# Minibinder designs against an HD domain-containing protein

The target was an HD domain-containing protein from Alphaproteobacteria, possibly a single domain of it: MLTDRFDEALAYASRLHRAQVRKGTSIPYVSHLMSVCALVLEHGGTEDQAIAALLHDAAEDQGGAQTLAEIEGRFGKAVAAIVADCTDSWVEPKPPWRARKEAYLAALPHKPPASLLVSLADKTHNARAILADYRTIGPAIWDRFTGGRDGTLWYYGALRDVFGVACPGPLAAELGRTIGALGSSFATADLPHEKGEAIAKGRMAPEHDHLNALLEDE

The starting design was a 70-residue minibinder: MTEEEKRELLGLIAFARSAGFYKKLYKEGKISKEEYIEALKRIIKAFKMGGYKFFQNRTEEELLEIAKKL

Backbone model:
């Protein structure tokens, strides 16, 4: 059940992102925040996770460490921890796009479950927005993404594979279907999952030949 | 599967996807061999810093050879 804390978070997110729009559009950024929040709630998220969803870009986009401290003071440590986990970069200027996404992917398996749901909702909404825009303006959409078509599809394909194992369920499946609809599909996580599990349990030596065979069998 | 084993699996999945992506770009002529090797070194560094056991006892040179086969 949501309380007055949620009402405060909604108003705070709206004020904080008031001048911000979705990249390449005139759509108010709060549209994204509300959509991510809705996905979190629809998939069993707590009030803390819903508040964190509303605020997940606040530190990255609107004030860094100072904004994170304000979020902690207003909404508590649990919310602030999730927001921190959702922040790619704490510095300006940001590192190059590919380096940031590589670092994000390397860190993703260590995220607590509370942060993973919010992150999955965020990436699912972003993927749905990309698909919708692609259906409207076609390949021109890739001009809006620093990584281009290849980089964007790589990044979201990797996210699908990781989330499919980390957070199995309807939301991860939605992400996978959305990426599939963009007309680019990497091999599912099933092959790396099975061989990775054997390596993790010590049943197979992680030799380059074994790993190579895993990825090329399909 | 334990939490530790799950985390290791997820790390290997993410690494393999990243290594495979750069191999594809290299094979398609979109990046040079030098750019490909530098990208592999960058992701190896990221995953070593992540503390995954697969990476913990392997040298960069060993991991480069593994990554090139992905």
């Amino acid at each position: 059940m949501l309380t007055d804390r949620f009402d405060e978070a909604l108003a705070y997110a709206s004020r904080l992102h008031r001048a911000q729009v979705r990249k390449g559009t005139s759509i108010p950024y709060v549209s994204h925040l509300m959509s991510v929040c809705a996905l979190v709630l629809e998939h069993g998220g707590t009030e803390d996770q819903a508040i964190a969803a509303l605020l997940h870009d606040a530190a990255e986009d609107q004030g860094g460490a100072q904004t994170l401290a304000e979020i902690e003071g207003r909404f508590g440590k649990a919310v602030a921890a999730i927001v921190a986990d959702c922040t790619d970069s704490w510095v300006e200027p940001k590192p190059p796009w590919r380096a940031r996404k590589e670092a994000y992917l390397a860190a993703l398996p260590h995220k607590p479950p509370a942060s993973l749901l919010v992150s999955l909702a965020d990436k699912t909404h972003n993927a749905r927005a990309i698909l919708a825009d692609y259906r409207t303006i076609g390949p021109a959409i890739w001009d809006r993404f620093t990584g281009g078509r290849d980089g964007t599809l790589w990044y979201y394909g990797a996210l699908r594979d990781v989330f499919g194992v980390a957070c199995p369920g309807p939301l991860a499946a939605e992400l996978g279907r959305t990426i599939g609809a963009l007309g680019s599909s990497f091999a599912t996580a099933d092959l790396p999952h099975e061989k990775g599990e054997a390596i993790a349990k010590g049943r197979m030596a992680p030799e380059h030949d074994h790993l190579n065979a895993l990825l090329e069998d399909e | 599967m334990t939490e530790e084993e799950k985390r290791e699996l997820l790390g290997l999945i993410a690494f393999a996807r990243s290594a495979g992506f750069y191999k594809k770009l290299y094979k398609e002529g979109k990046i040079s061999k030098e750019e490909y090797i530098e990208a592999l070194k960058r992701i190896i560094k990221a995953f070593k810093m992540g503390g995954y056991k697969f990476f913990q006892n392997r040298t960069e040179e060993e991991l480069l050879e593994i990554a090139k086969k992905l």

The site on the target was mostly helical. It combined nonpolar residues (L105, A106, P109, W154, V162, V165) with acidic ones (E102, D150, D161), along with R98 and H110. The binder met it with its first two helices and nearby loops. Below, residues numbered up to 70 are the binder's, and all higher numbers are the target's.

All structures and binding effects here were computed, not measured.

## Design 1: F47D

Swapping F47 for aspartate made the modelled interaction much weaker than in the starting design, which remained the running best. F47, in helix 2, had rested against the target's A106, and the variant could not be placed reliably. An alanine offers a carboxylate no partner, so the swap probably traded a nonpolar contact for the cost of burying a charge.

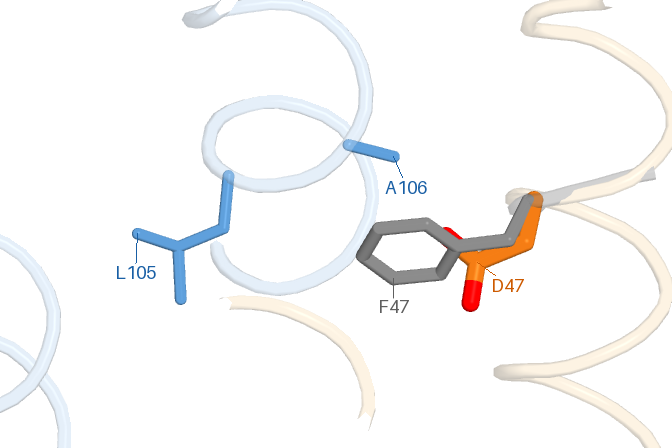
F47D laid onto the earlier pose near L105 and A106, with the old side chain gray, the new one orange and target residues blue. In every panel, a dashed line is a polar contact in that particular model; some don't hold up in repeat predictions, and the text doesn't count them.

## Design 2: F21L

With F21L, the modelled interaction weakened sharply, and the swap was dropped. The helix 1 phenylalanine had lain against the target's R98, D150, G151 and W154, whereas the leucine variant had no dependable binding position. Leucine is also hydrophobic, which suggests that the size and flat shape of the ring mattered here.

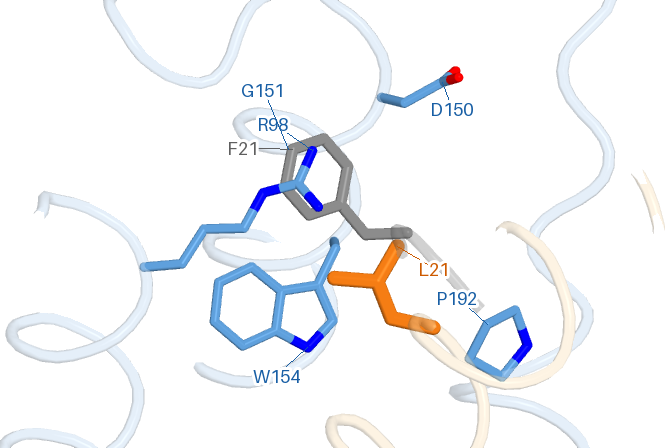
F21L with target residues R98, D150, G151 and W154.

## Design 3: K30R

K30R gave a weaker modelled interaction and was not kept. The binder's loop lysine had formed a salt bridge with the target's D150. Arginine preserves the positive charge, yet the variant's placement was uncertain, and the contacts do not explain why.

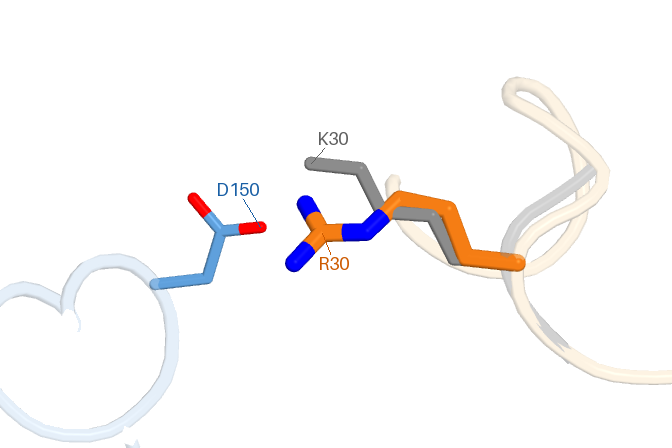
K30R laid onto the earlier pose beside target D150.

## Design 4: L10V

The modelled interaction got weaker with L10V, so the starting design stayed the running best. L10, in helix 1, had sat against a nonpolar patch formed by the target's P109, V162, V165 and A166. No trustworthy pose emerged with valine. Its branch next to the backbone suits helices poorly and may have fitted this patch awkwardly.

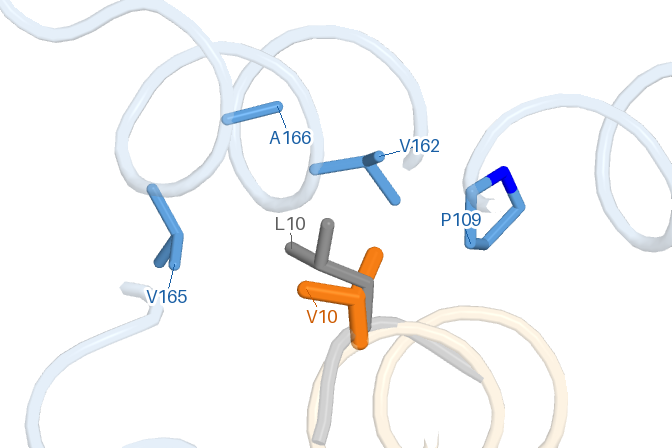
L10V laid onto the earlier pose among target P109, V162, V165 and A166.

## Design 5: R17V, Y22R, L25E

Together, R17V, Y22R and L25E left the modelled interaction far weaker and were discarded. In helix 1, R17 had made a salt bridge with the target's D161, Y22 had hydrogen-bonded to E102 and lain against R98, and L25 had touched D150. The variant found no convincing position. Valine cannot form the bridge, and the other swaps plausibly put like charges near R98 and D150, but the blame cannot be divided.

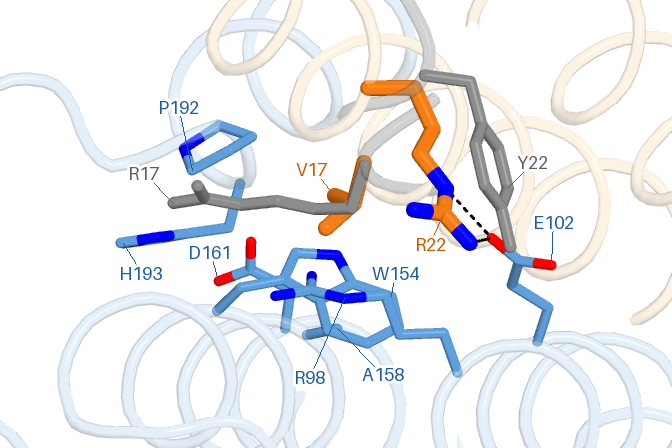
R17V and Y22R with target residues including R98, E102, A158 and D161.

## Design 6: L10A, G20R, L70F

The combination of L10A, G20R and L70F made the modelled interaction much stronger and became the running best. A10 kept contact with the target's P109, V162 and V165 but gave up A166. R20 grazed L215, where glycine had made no lasting contact, and the terminal F70 settled against L211, which leucine had only brushed. Elsewhere, the binder's L9 reached V165, R7 lost its hydrogen bond to H110, and F21 lost contact with R98.

Alanine and arginine both favor helices, and phenylalanine offers L211 a broader nonpolar face. Any of these could have helped, since none was tested alone.

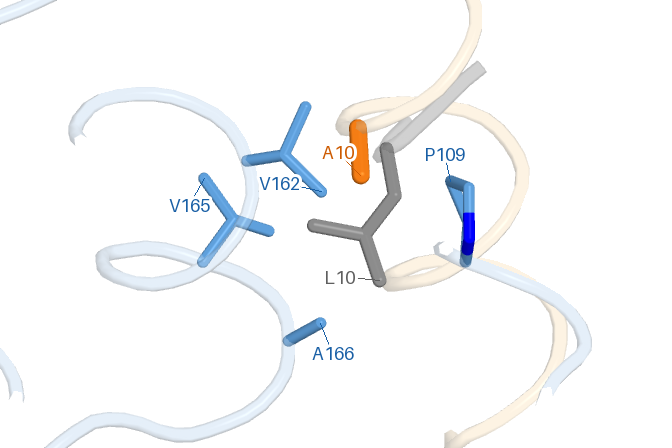
L10A with target P109, V162, V165 and A166.

## Design 7: L9E, I13E, R20E

Introducing L9E, I13E and R20E weakened the modelled interaction greatly, and design 6 stood. Along helix 1, L9 had contacted the target's V165 and G196, I13 had contacted D161 and L191, and R20 had skimmed L215. The variant's binding position was unresolved. The likely trouble was charge replacing nonpolar contacts, including an acid next to D161, though no single swap was isolated.

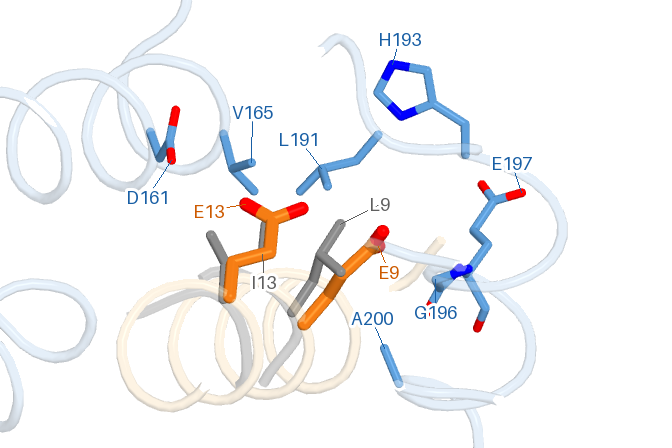
I13E and L9E laid onto the earlier pose near target D161, V165, L191 and G196.

## Design 8: K6R, R7E, F70Q

K6R, R7E and F70Q left the modelled interaction about unchanged and were not carried forward. In a shifted pose, R6 lay against the target's V165 and A166, where lysine had only grazed V165. E7 hydrogen-bonded to H110 but lacked arginine's contact with P109, and Q70 exchanged the L211 contact for a hydrogen bond to H210. The binder's L9 and L12 gained L215 and F54 gained L214, while A10 lost V162. Gains and losses may have cancelled, or these positions may simply be tolerant.

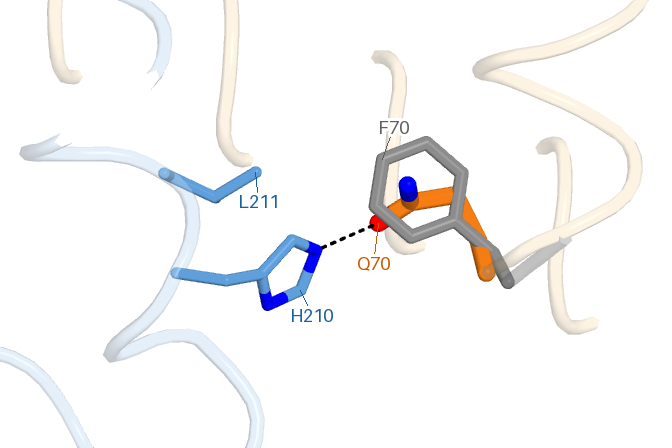
F70Q near target H210 and L211, with the old binder laid onto the new pose.

## Design 9: G11A

G11A strengthened the modelled interaction and joined the running best. The pose shifted, but alanine, like glycine, made only glancing contact with the target's P109, so contacts do not account for the gain. One reasonable inference is that replacing a flexible glycine steadied helix 1.

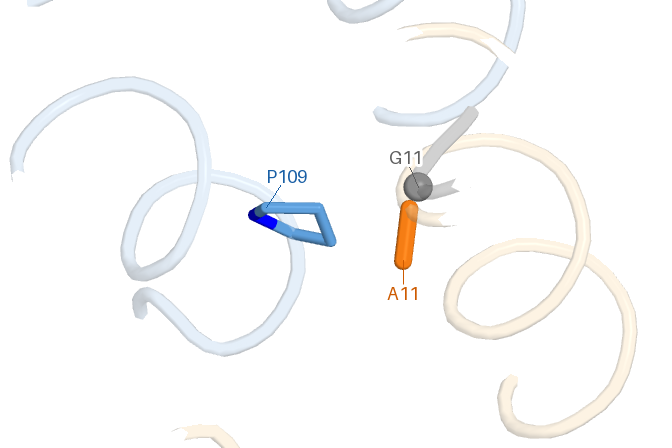
G11A beside target P109.

## Design 10: L25F

After L25F the modelled interaction was weaker, and design 9 remained the running best. Leucine had lightly touched the target's R98 and D150, while phenylalanine pressed against D150. The binder moved, bringing L9 to N212 and L215, and I13 to H208. Those added contacts did not pay off, perhaps because a bulky ring is a poor neighbor for an aspartate.

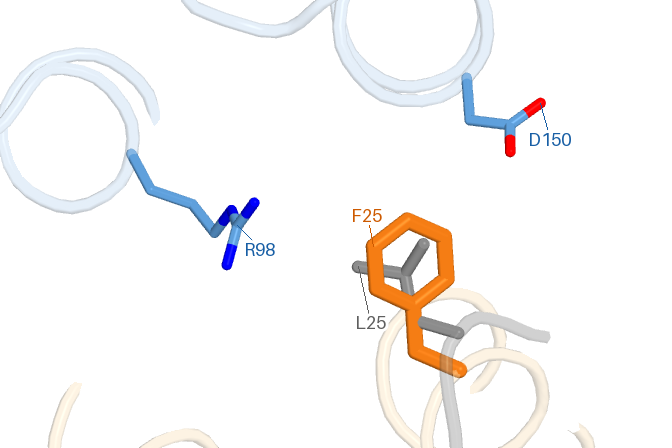
L25F with target R98 and D150.

## Design 11: R58K

R58K made no real difference to the modelled interaction and was not adopted. Neither residue at this binder loop position held a consistent contact with the target, and the charge was preserved. The pose shifted and F70 gained contact with the target's L211, without evident benefit.

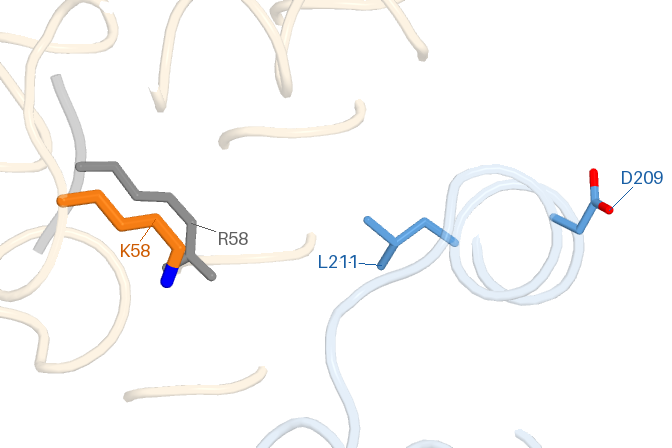
R58K with target D209 and L211.

## Design 12: I13F, R17V, Y22Q

A much weaker modelled interaction followed I13F, R17V and Y22Q, and the set was dropped. In the altered pose, F13 kept isoleucine's contact with the target's D161 and added V165, H208 and L211. V17, however, touched only A158 and lost the D161 salt bridge. Q22 hydrogen-bonded to R98 instead of E102, and the binder's R42 no longer lay against E102. The losses at these two acids probably outweighed the extra packing, although the swaps were not separated.

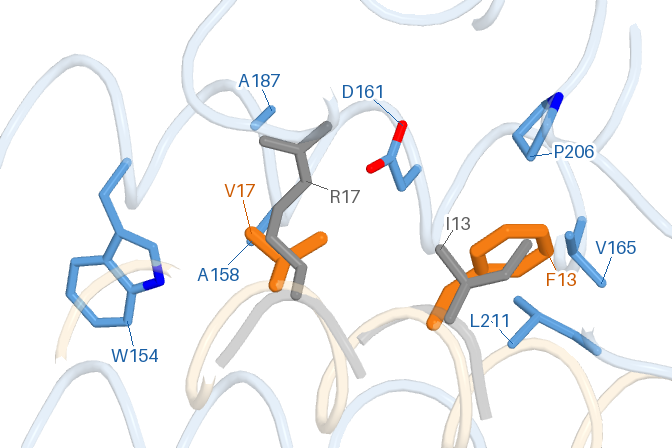
R17V and I13F with target residues including A158, D161, V165 and L211.

## Design 13: K30R

Tried again on the current running best, K30R left the modelled interaction essentially level and was not kept. Arginine preserved lysine's salt bridge with the target's D150, and F70 gained contact with L211. Set beside design 3, this suggests that the swap's effect depended on the rest of the binder, with no advantage in either setting.

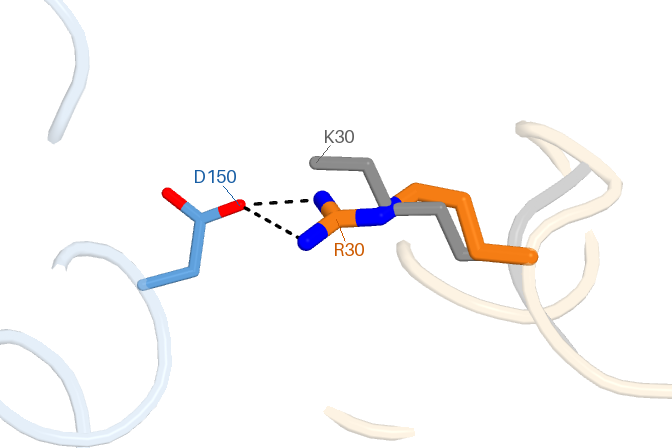
K30R beside target D150.

## Design 14: R17D

R17D alone weakened the modelled interaction drastically, leaving design 9 in place. Arginine had lain along the target's G157 and A158 and bridged to D161, despite the like charge of R160 nearby. Aspartate kept A158 but put a negative charge close to D161. As the binder shifted, E8 and L9 gained contacts around L215, while K6 lost V165, A10 lost V162, and S18 lost its hydrogen bond to W154. Turning attraction into repulsion apparently disturbed much of helix 1's fit.

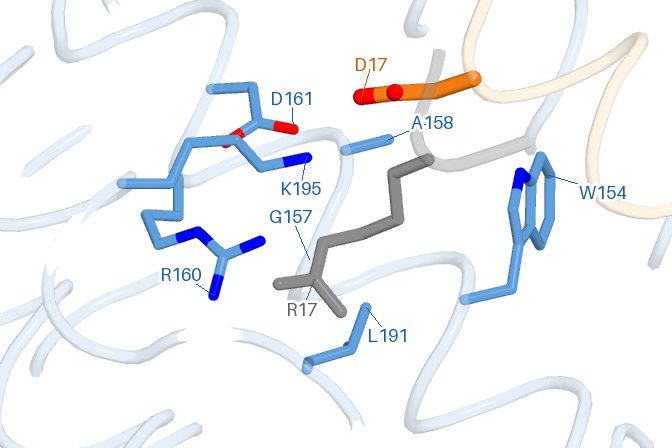
R17D with target residues including G157, A158, R160 and D161.

## Design 15: K6W, R17I, F21W

The modelled interaction became far weaker with K6W, R17I and F21W, so none was retained. W6 added the target's A166 to lysine's V165 contact. I17 touched A158 and D161 but could not form a salt bridge, and W21 gained R98 while losing G151. The pose moved, with R7 hydrogen-bonding to the target backbone from P109 to K111, A10 leaving V162, and S18 leaving W154. The missing bridge fits the other results at position 17, but either tryptophan could have contributed.

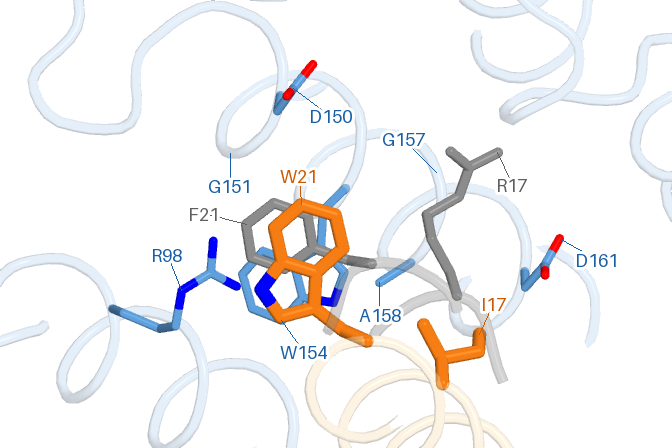
R17I and F21W with target residues including R98, D150, W154 and D161.

## Design 16: S18T

With S18T the modelled interaction grew stronger, giving a new running best. Like serine, this helix 1 threonine lay against the target's W154 and hydrogen-bonded to it. The pose adjusted, and the binder's F21 regained contact with R98. The added methyl group may have filled the space more snugly while the hydroxyl kept its role.

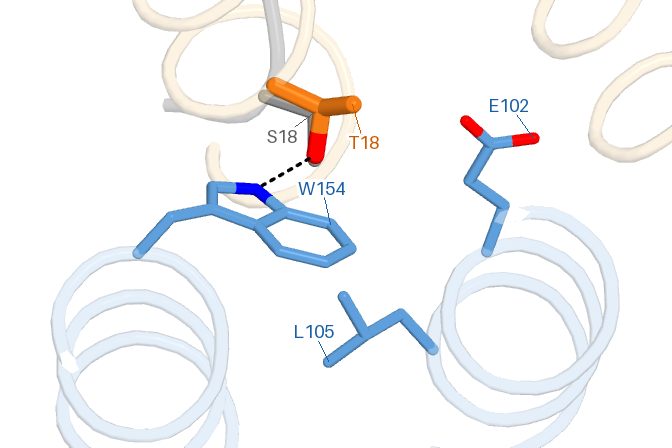
S18T with target E102, L105 and W154.

## Design 17: R7Q, A10P, Y52L

R7Q, A10P and Y52L produced a weaker modelled interaction and were set aside. Q7 only brushed the target's P109 and H110, which arginine had contacted more fully, while P10 kept alanine's neighbors. In the loop, L52 still touched H110 but lost tyrosine's P109 contact and its hydrogen bond to the A106 backbone. With the shift in pose, A11 met P109 and G50 lost its backbone hydrogen bond to H110. The lost bonds and a proline within helix 1 are both plausible causes.

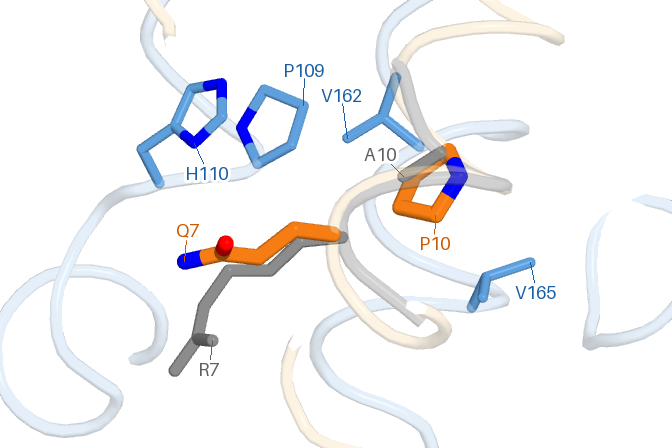
A10P and R7Q near target P109, H110, V162 and V165, with the old binder laid onto the new pose.

## Design 18: M1H

The modelled interaction held roughly steady with M1H, which was not kept. Methionine had rested on the target's E197, whereas histidine just reached N212 in a shifted pose. The binder's E8 gained L215, and L9 gained N212 and L215. A chain end is often mobile, which may explain why the exchange mattered little.

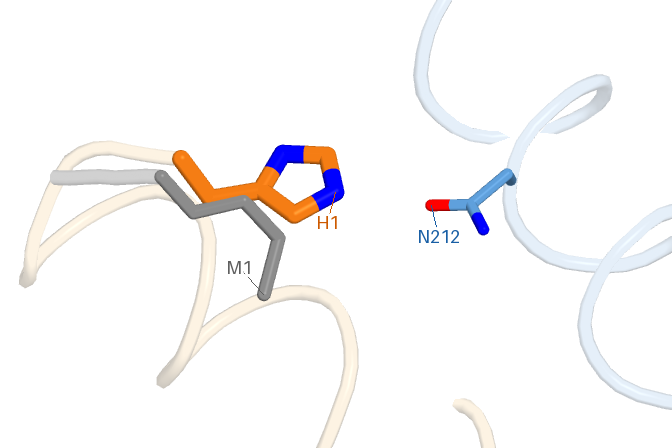
M1H near target N212, with the old binder laid onto the new pose.

## The resulting binder

Design 16 was the best overall, carrying L10A, G11A, S18T, G20R and L70F. Its modelled interaction was much stronger than that of the starting design, and its interface was predicted with confidence.

Its sequence was: MTEEEKRELAALIAFARTARFYKKLYKEGKISKEEYIEALKRIIKAFKMGGYKFFQNRTEEELLEIAKKF

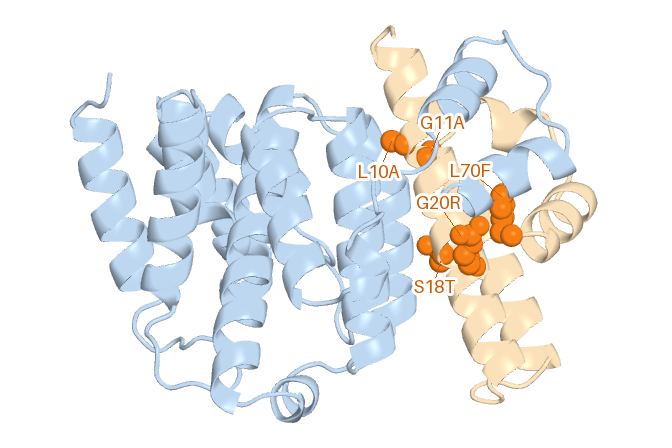
The whole final complex, with the target pale blue, the binder pale orange and the side chains that differ from the start as orange spheres.

## What this target wants from a binder

The predictions favor a binder whose first helix carries most of the interface. The clearest preferences, from single swaps, were for arginine at 17 to pair with the target's D161, phenylalanine at 21 against R98, D150, G151 and W154, and threonine at 18 against W154. Alanine was preferred to glycine at 11, and phenylalanine to aspartate at 47, where helix 2 meets A106.

Evidence from combined swaps is less direct. It favors nonpolar residues at 9 and 13, alanine at 10 against P109, V162 and V165, and tyrosines at 22 and 52, which hydrogen-bond to E102 and the A106 backbone. The final model also paired the binder's K30 with D150 and R42 with E102. R20 and F70 came with the large predicted gain, but their individual value is unknown.

The predictions argue against acids facing D161 or the nonpolar patches, valine at 10, leucine at 21 and phenylalanine at 25. Extra contacts toward the target's L211 to L215 did not reliably strengthen the modelled interaction, and every design that gave up the salt bridge to D161 had a much weaker one.